# Fitting a nanobody to the PH domain of Drosophila anillin

A protein surface that mixes aromatic rings, exposed backbone and charged side chains poses a problem of compromise: a binder must cover the nonpolar groups without leaving the polar ones cut off from water and unpaired. The site examined here, formed by strands and loops of the PH domain of anillin from Drosophila melanogaster, was such a surface.

Target sequence: SVEYKGFLTMFEDISGFGAWHRRWCYLNGSVINYWKYPDDEKRKTPMGSIDLNSCTSQKVTTAPRDICARLNTMLLECERPALETDQESLIIVPNGRTTTVRHLLSADTKEEREEWCAYLNKALT

Starting nanobody (VHH): QLQLVESGGGLVQAGGSMRLSCAASRNIIDLQMGWHRQAPGKQRELVAKIYDEDTYYADSVKGRFTISRDNTKNTVYLQMNSLKVEDTAVYYCAAYDPFGDELYWGQGTQVTVSS

Predicted complex (target, then binder):
């Protein structure tokens, strides 16, 4: 089973407000859980999760420049049932009965991006 | 820390207008500011937000509501025109500090639109 952890800077929607946040991410099997600090991993419920089984991407791709100018940024698209509270944004793309959620994940270095891509692609298969 | 205090809510007839205010306890220049509302039995929803000069409005209020701010008074406003009964809700001021990764809420102010 796939297991990898480290920091990623994630673009998040916090109650409608968009921002980039550095998160401690733990990929375990098909789920990435994330927290504010590494010490929170064993102490707190994750701030959020990415379920790779819900992803429509077969491979992690580099984020297109027209979506994101931040270096070393990976794009992962997932799908879920639409919610009444969904409001279209950079990362929330409603499609009628479903919603595409874009995950923009930025590594600190090219080398770290390559490591994350490898583990993520392995988990996607 | 940041405190937010809403005011200006109350009872208004459908078709009427109302202006909500949100006074912040410190400078708001670098904050993302917004208004949310929660109607009985529904989830809280974003109504409008403002950051620098960029604004966003929910489709249900676009063209009727206007968000603005006065940085010299650390205050954000929501001008609500052509009010409908479905606008009845508790309206919450929100502030998000992207650098501190902190979200702040006011206590809410009730807006009731009668037919």
């Amino acid at each position: 089973s796939v297991e990898y952890k480290g920091f990623l800077t994630m673009f998040e929607d916090i109650s409608g407000f968009g921002a980039w946040h550095r998160r401690w991410c733990y990929l375990n099997g098909s789920v990435i859980n994330y927290w504010k600090y590494p010490d929170d991993e064993k102490r707190k419920t994750p701030m959020g999760s990415i379920d790779l089984n819900s992803c429509t991407s077969q491979k992690v791709t580099t984020a297109p420049r027209d979506i994101c100018a931040r270096l070393n940024t990976m794009l992962l698209e997932c799908e879920r049932p639409a919610l009444e509270t969904d409001q279209e944004s950079l990362i929330i793309v409603p499609n009628g009965r479903t919603t595409t959620v874009r995950h923009l994940l930025s590594a600190d270095t090219k080398e770290e991006r390559e490591e994350w891509c490898a583990y993520l692609n392995k988990a996607l298969t | 820390q940041l405190q937010l205090v809403e005011s200006g809510g109350g009872l208004v007839q459908a078709g009427g207008s109302m202006r909500l205010s949100c006074a912040a306890s410190r400078n708001i220049i670098d904050l993302q500011m917004g208004w949310h509302r929660q109607a009985p039995g529904k989830q809280r929803e974003l109504v409008a937000k403002i950051y620098d000069e960029d604004t966003y409005y929910a489709d249900s209020v676009k063209g009727r509501f206007t968000i603005s701010r006065d940085n010299t008074k650390n205050t954000v406003y929501l001008q609500m025109n052509s009010l409908k009964v479905e606008d009845t809700a508790v309206y919450y001021c929100a502030a998000y500090d992207p650098f501190g990764d902190e979200l702040y809420w006011g206590q809410g102010t009730q807006v009731t639109v009668s037919s």

Residues are numbered sequentially along each chain, not by an antibody scheme. All structures were predicted, and all verdicts on binding came from scoring those models rather than from measurement.

In the starting design, which served as the first lead, the binder's Gln32, His36, Lys49, Ala94, Tyr96 and Leu103 surrounded target Phe17. The first three also hydrogen-bonded to the target backbone at Gly18, Ser15 and Gly16, respectively. In CDR3, Tyr96 and Asp101 met target His21, and Asp101 paired with target Arg23. Each variant was built from the current lead and compared with it.

## Variant 1: Q32M and F99D

Combining Q32M in CDR1 with F99D in CDR3 left predicted affinity essentially unchanged, and the lead was kept. Met32 lay against target Phe17 as glutamine had, but lacked the hydrogen bond to the Gly18 backbone. Nonpolar packing may have compensated. Binder position 99 made no consistent contact with either side chain.

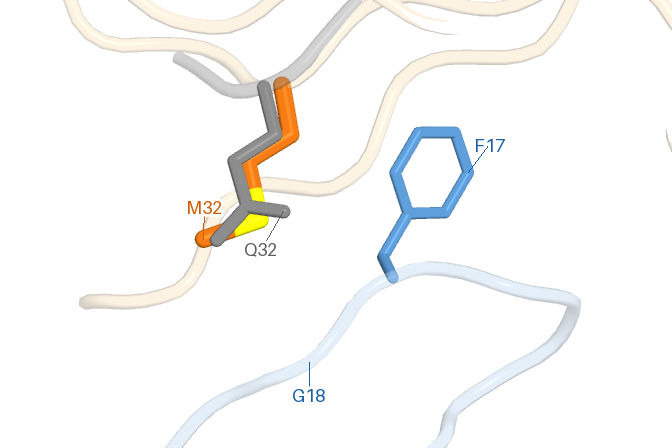
Q32M beside target Phe17 and Gly18, with the old side chain gray, the new one orange and target residues blue. Only one of the repeated predictions is pictured each time, with dashes for its possible hydrogen bonds; some don't hold up in repeat predictions, and the text doesn't count them.

## Variant 2: D101S and L103F

With the CDR3 edits D101S and L103F, the nanobody was far less likely to bind, by the model. Asp101 had engaged target His21 and Arg23, while Leu103 had rested on target Phe17. The variant could not be placed reliably. Lost charge and a bulkier side chain were both plausible causes.

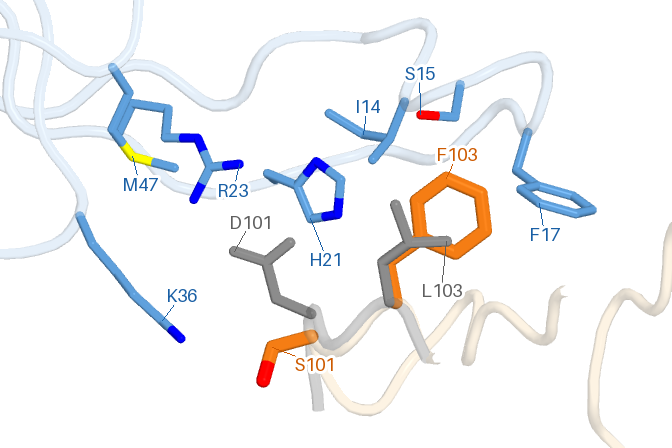
D101S and L103F overlaid on the earlier pose, near target Phe17, His21 and Arg23.

## Variant 3: D101E

D101E alone increased predicted affinity greatly, and this variant became the current lead. Glu101 kept the salt bridge to target Arg23 and the packing against His21, although the hydrogen bond to that histidine disappeared. Elsewhere, binder Leu46 gained contact with target Gly16. Glutamate carries the same charge as aspartate on a chain one methylene longer, and the extra reach may have let the ion pair form with less strain.

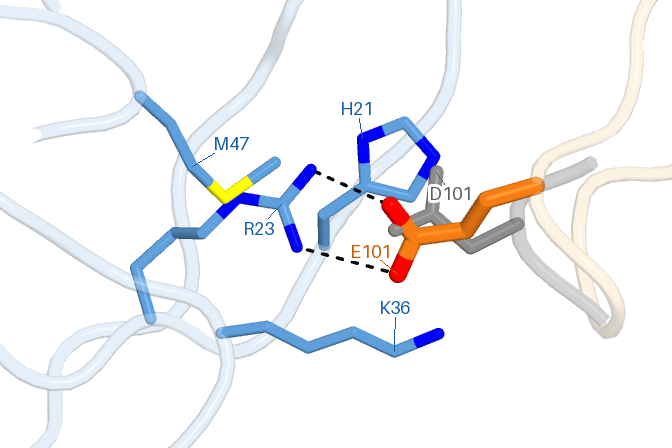
D101E among target His21, Arg23, Lys36 and Met47.

## Variant 4: Q32W and A94K

The pair Q32W and A94K was far inferior by the score. Gln32 in CDR1 and Ala94 in CDR3 had both touched target Phe17, and no dependable complex emerged after the edits. Two larger side chains probably crowded the ring, and lysine may also have brought a charge into nonpolar surroundings, but their effects could not be separated.

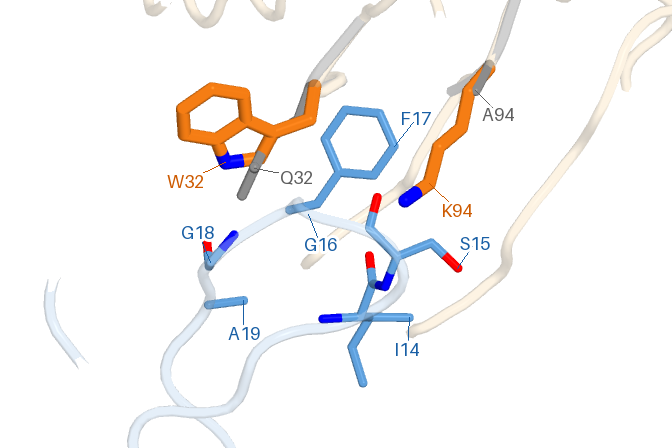
Q32W and A94K superimposed on the earlier pose, around target Phe17 and Gly18.

## Variant 5: Q32F and E101D

When Q32F accompanied E101D, predicted affinity decreased sharply. Returning to aspartate undid the favorable extension toward target Arg23, while phenylalanine could not supply glutamine's hydrogen bond to target Gly18. The binder's placement became uncertain. Since this variant differed from the starting design only by Phe32, a rigid ring there seemed a poor fit beside target Phe17.

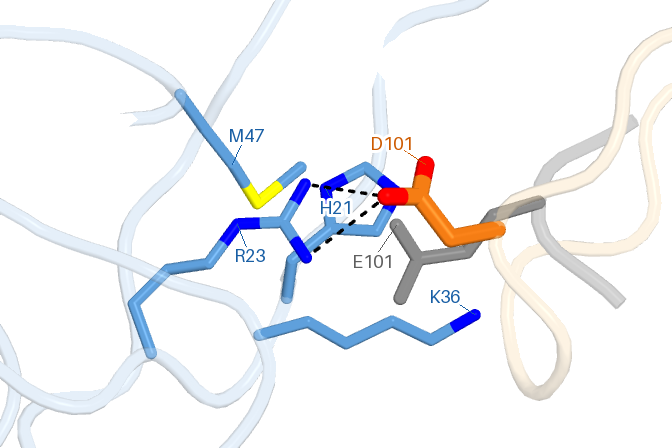
E101D with target His21, Arg23, Lys36 and Met47.

## Variant 6: K49V

K49V in CDR2 made binding much less likely, by the model. Lys49 had done two jobs, lying against target Phe17 and hydrogen-bonding to the Gly16 backbone. No trustworthy arrangement was found for the variant. Valine is short, branched and has no side-chain donor, so it presumably lacked both the reach and the chemistry.

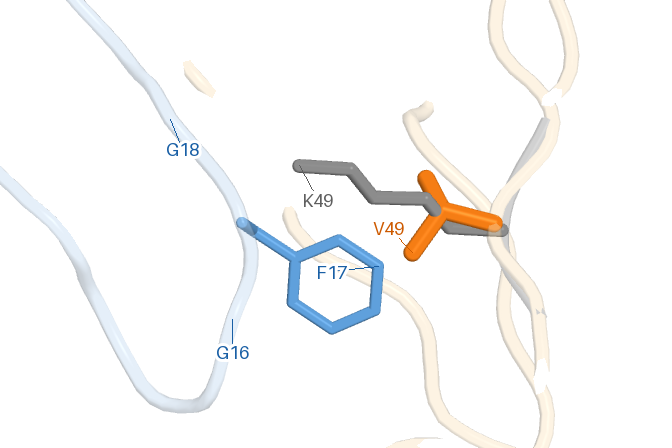
K49V laid onto the earlier pose, beside target Gly16, Phe17 and Gly18.

## Variant 7: G34A and Y56R

G34A in CDR1 and Y56R in CDR2 gave a design inferior by the score. Ala34 packed against target Phe17, which glycine had only grazed, and Arg56 lost tyrosine's marginal contact with target Glu88. Meanwhile, binder His36 and Lys49 stopped packing against Phe17, and binder Leu46 left target Gly16. The added methyl group may have gained its contact at its neighbors' expense, though Y56R could also have contributed.

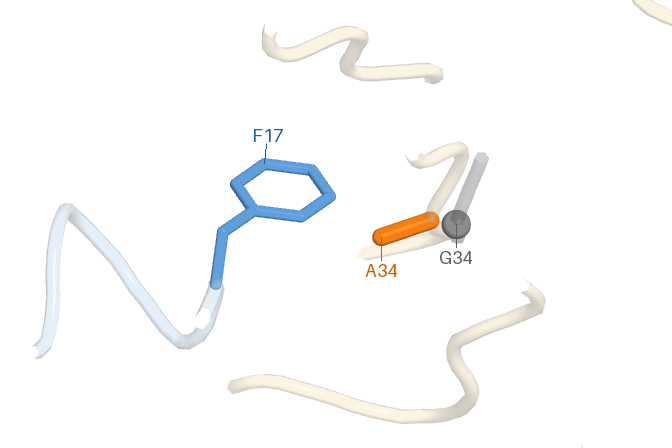
G34A next to target Phe17.

## Variant 8: P98L

Predicted affinity fell steeply with P98L in CDR3. Pro98 had only brushed target Ala19 and His21, and the variant had no reliable docking, so contacts did not explain the loss. An effect on loop shape was possible, since proline restricts the backbone.

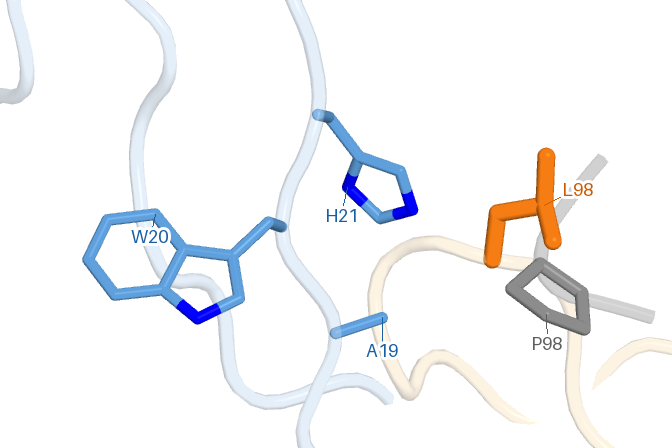
P98L overlaid on the earlier pose, by target Ala19, Trp20 and His21.

## Variant 9: P98Y and E101I

A variant carrying P98Y and E101I was much less likely to bind, by the model. Its orientation on the target was unresolved. Isoleucine could not replace the salt bridge from Glu101 to target Arg23, and tyrosine added bulk where proline had skimmed target Ala19 and His21. Either edit might have sufficed.

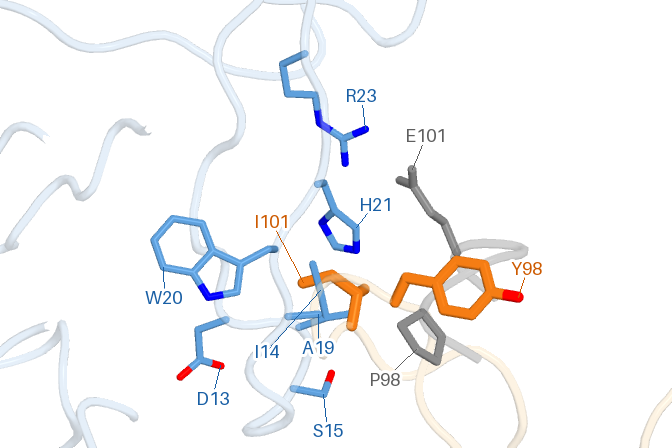
P98Y and E101I set on the earlier pose, near target Ala19, His21 and Arg23.

## Variant 10: Q32A

The single edit Q32A proved far inferior by the score. Ala32 still touched target Phe17, but the hydrogen bond to Gly18 was gone, as was the contact between binder Leu46 and target Gly16. Methionine had given up the same bond in variant 1 without an evident penalty, which suggested that alanine's main shortcoming was its small size.

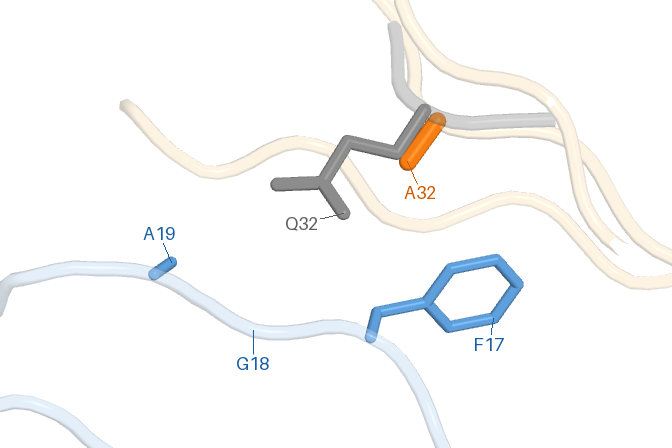
Q32A beside target Phe17, Gly18 and Ala19.

## Variant 11: Y96N

Y96N in CDR3 caused a large decrease in predicted affinity. Tyr96 had spanned target Ile14, Phe17 and His21 and hydrogen-bonded to the histidine. With asparagine, the model settled on no clear complex. A small amide can form hydrogen bonds, but it probably could not cover the surface or the distance that the ring had.

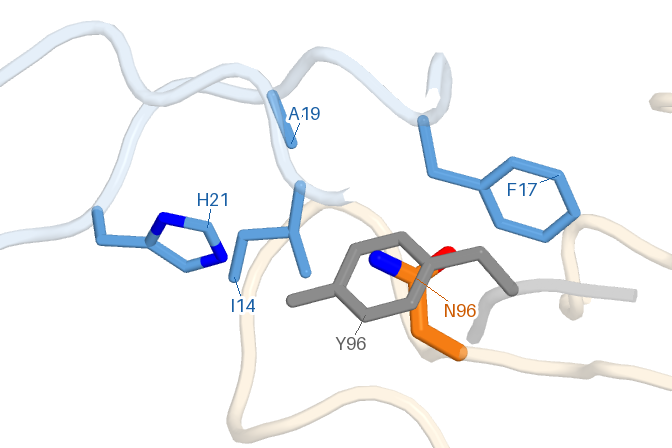
Y96N among target Ile14, Phe17, Ala19 and His21.

## Variant 12: E101S

After E101S, the design was far less likely to bind, by the model. Glu101 had lain along target His21 and paired with Arg23, whereas the serine variant could not be positioned with confidence. This single edit showed the importance of the glutamate, whose charge and length were removed together.

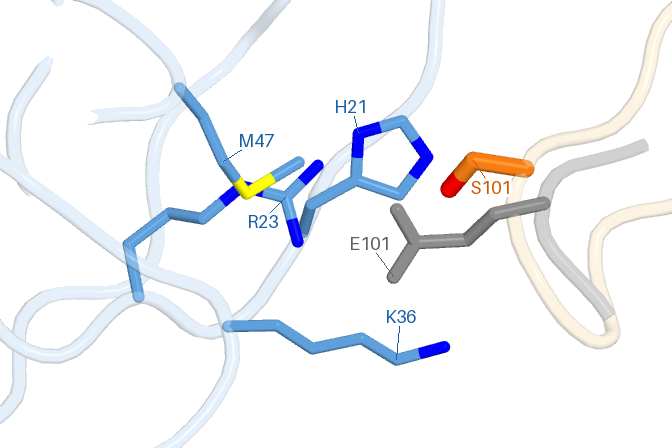
E101S superimposed on the earlier pose, near target His21 and Arg23.

## Variant 13: Q32M and M33L

Together, the CDR1 edits Q32M and M33L were superior by the score, and both joined Glu101 in the current lead. Met32 gave up the hydrogen bond to target Gly18 but packed against Ala19 as well as Phe17. Leu33, like the methionine before it, scarcely reached Phe17, and binder His36 lost its packing on that ring.

A flexible nonpolar chain at position 32 plausibly suited this patch. However, Q32M had brought no gain alongside F99D, and M33L was never tried alone, so the credit belonged to the pair.

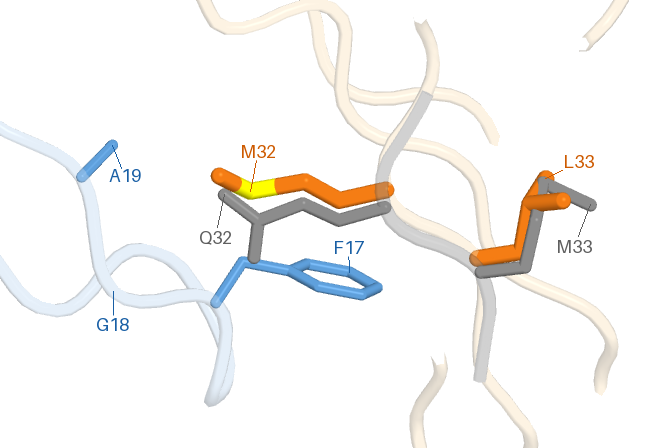
Q32M and M33L with target Phe17, Gly18 and Ala19.

## Variant 14: L33R and E101Q

Introducing L33R and E101Q lowered predicted affinity greatly. No convincing bound arrangement remained. Glutamine is about as long as glutamate but cannot form a salt bridge with target Arg23. Binder Leu33 had hardly contacted target Phe17, so any harm from arginine there may have been indirect, through the packing of CDR1.

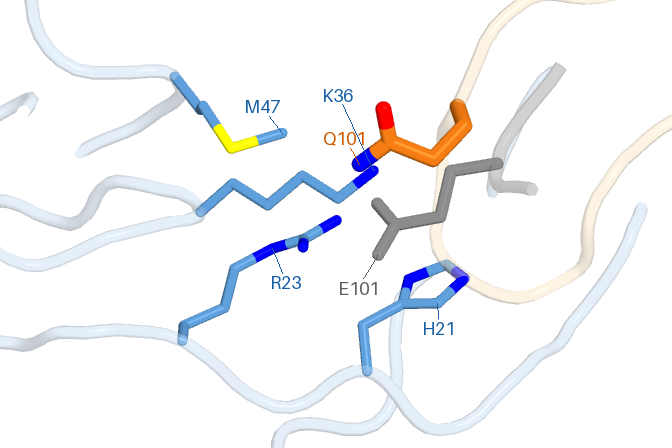
E101Q laid onto the earlier pose, beside target His21 and Arg23.

## Variant 15: Y96F

Y96F was far inferior to the current lead by the score. Phenylalanine retained the ring that had covered target Ile14, Phe17 and His21, yet the model could no longer place the binder reliably. Only the hydroxyl had been removed, pointing to its hydrogen bond with His21 as an important part of tyrosine's role.

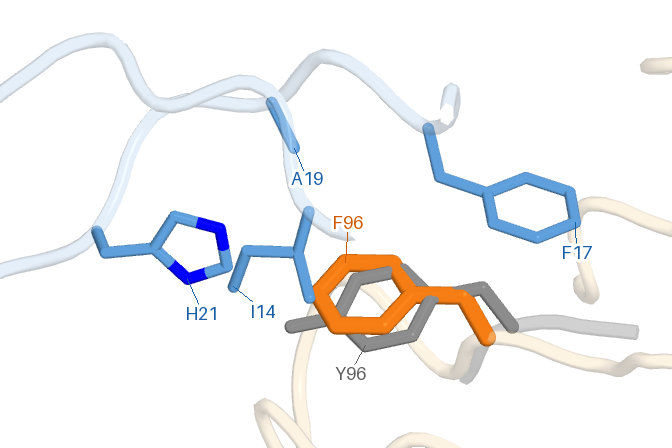
Y96F with target Ile14, Phe17, Ala19 and His21.

## Variant 16: P98M

With P98M, the nanobody was about as likely to bind as before, by the model, and the edit was not carried forward. Met98 packed against target Ala19, where proline had made only glancing contact. Proline was therefore not essential in this lead. An unbranched, flexible chain may fit where leucine did not, although the two were tried in different leads.

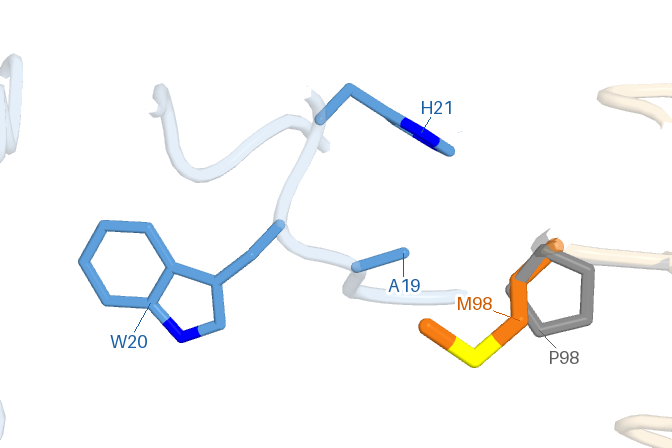
P98M next to target Ala19, Trp20 and His21.

## Variant 17: G34Y and Y96R

Predicted affinity decreased markedly with G34Y and Y96R, leaving the variant far behind the lead. The binder adopted a different pose, in which Tyr34 hydrogen-bonded to target Asp108. Arg96 formed a salt bridge with that aspartate but also lay close to the like charge of target Arg22. These contacts evidently did not make up for the old ones between Tyr96 and target Ile14, Phe17 and His21.

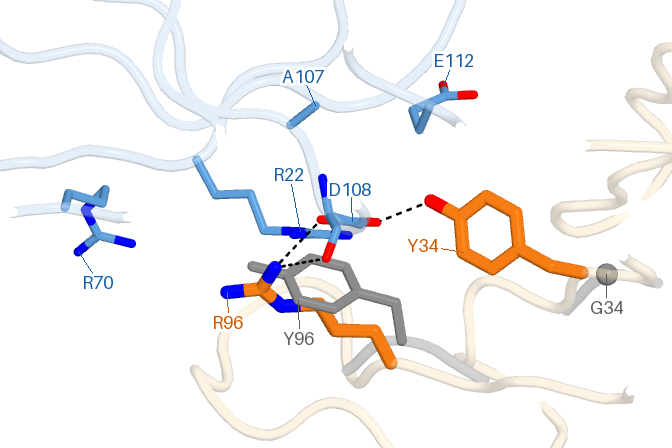
Y96R and G34Y near target Arg22 and Asp108, with the old binder laid onto the new pose.

## Variant 18: K49D and E101D

K49D combined with E101D made binding far less likely, by the model. The geometry of the complex was left in doubt. Asp49 could not donate lysine's hydrogen bond to target Gly16 and offered little surface to Phe17, while Asp101 shortened the reach toward target Arg23. Both edits probably contributed.

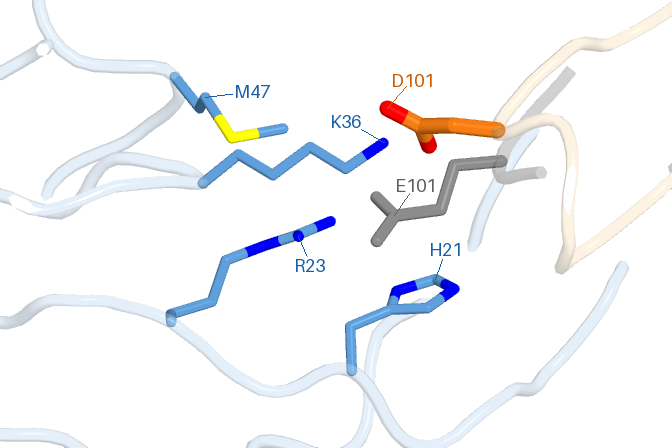
E101D overlaid on the earlier pose, by target His21 and Arg23.

## The final design

Variant 13 was the best overall, differing from the start by Q32M, M33L and D101E. Its predicted affinity was far higher than that of the starting design, and its interface was modelled with confidence.

Final sequence: QLQLVESGGGLVQAGGSMRLSCAASRNIIDLMLGWHRQAPGKQRELVAKIYDEDTYYADSVKGRFTISRDNTKNTVYLQMNSLKVEDTAVYYCAAYDPFGEELYWGQGTQVTVSS

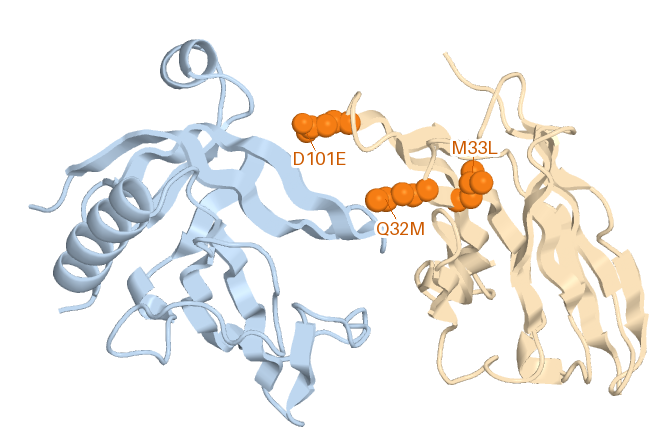
The whole final complex, with the target pale blue, the binder pale orange and side chains that differ from the start as orange spheres.

## What this target wants from a binder

The predictions favored a close but uncrowded enclosure of target Phe17, built from binder Met32, Lys49, Ala94, Tyr96 and Leu103. Position 32 did best with a flexible chain of medium length, particularly methionine paired with Leu33. Lysine suited position 49, probably because it could also reach the backbone of target Gly16. Framework residues completed the rim, with binder His36 and Trp105 at target Ser15, binder Gln43 at Thr85, and binder Leu46 at Gly16 and Gln87, although none was edited.

At target His21 and Arg23, the predictions favored specific polar partners: tyrosine with its hydroxyl at binder position 96, and glutamate, offering both negative charge and reach, at 101.

The changes to avoid, by the model, were shortening or neutralizing Glu101, replacing Tyr96 or Lys49, shrinking position 32 to alanine, and putting leucine at 98, where proline or methionine served. Aromatic rings at 32 and larger side chains at 34 or 94 also fared poorly, though they were tried only alongside other edits.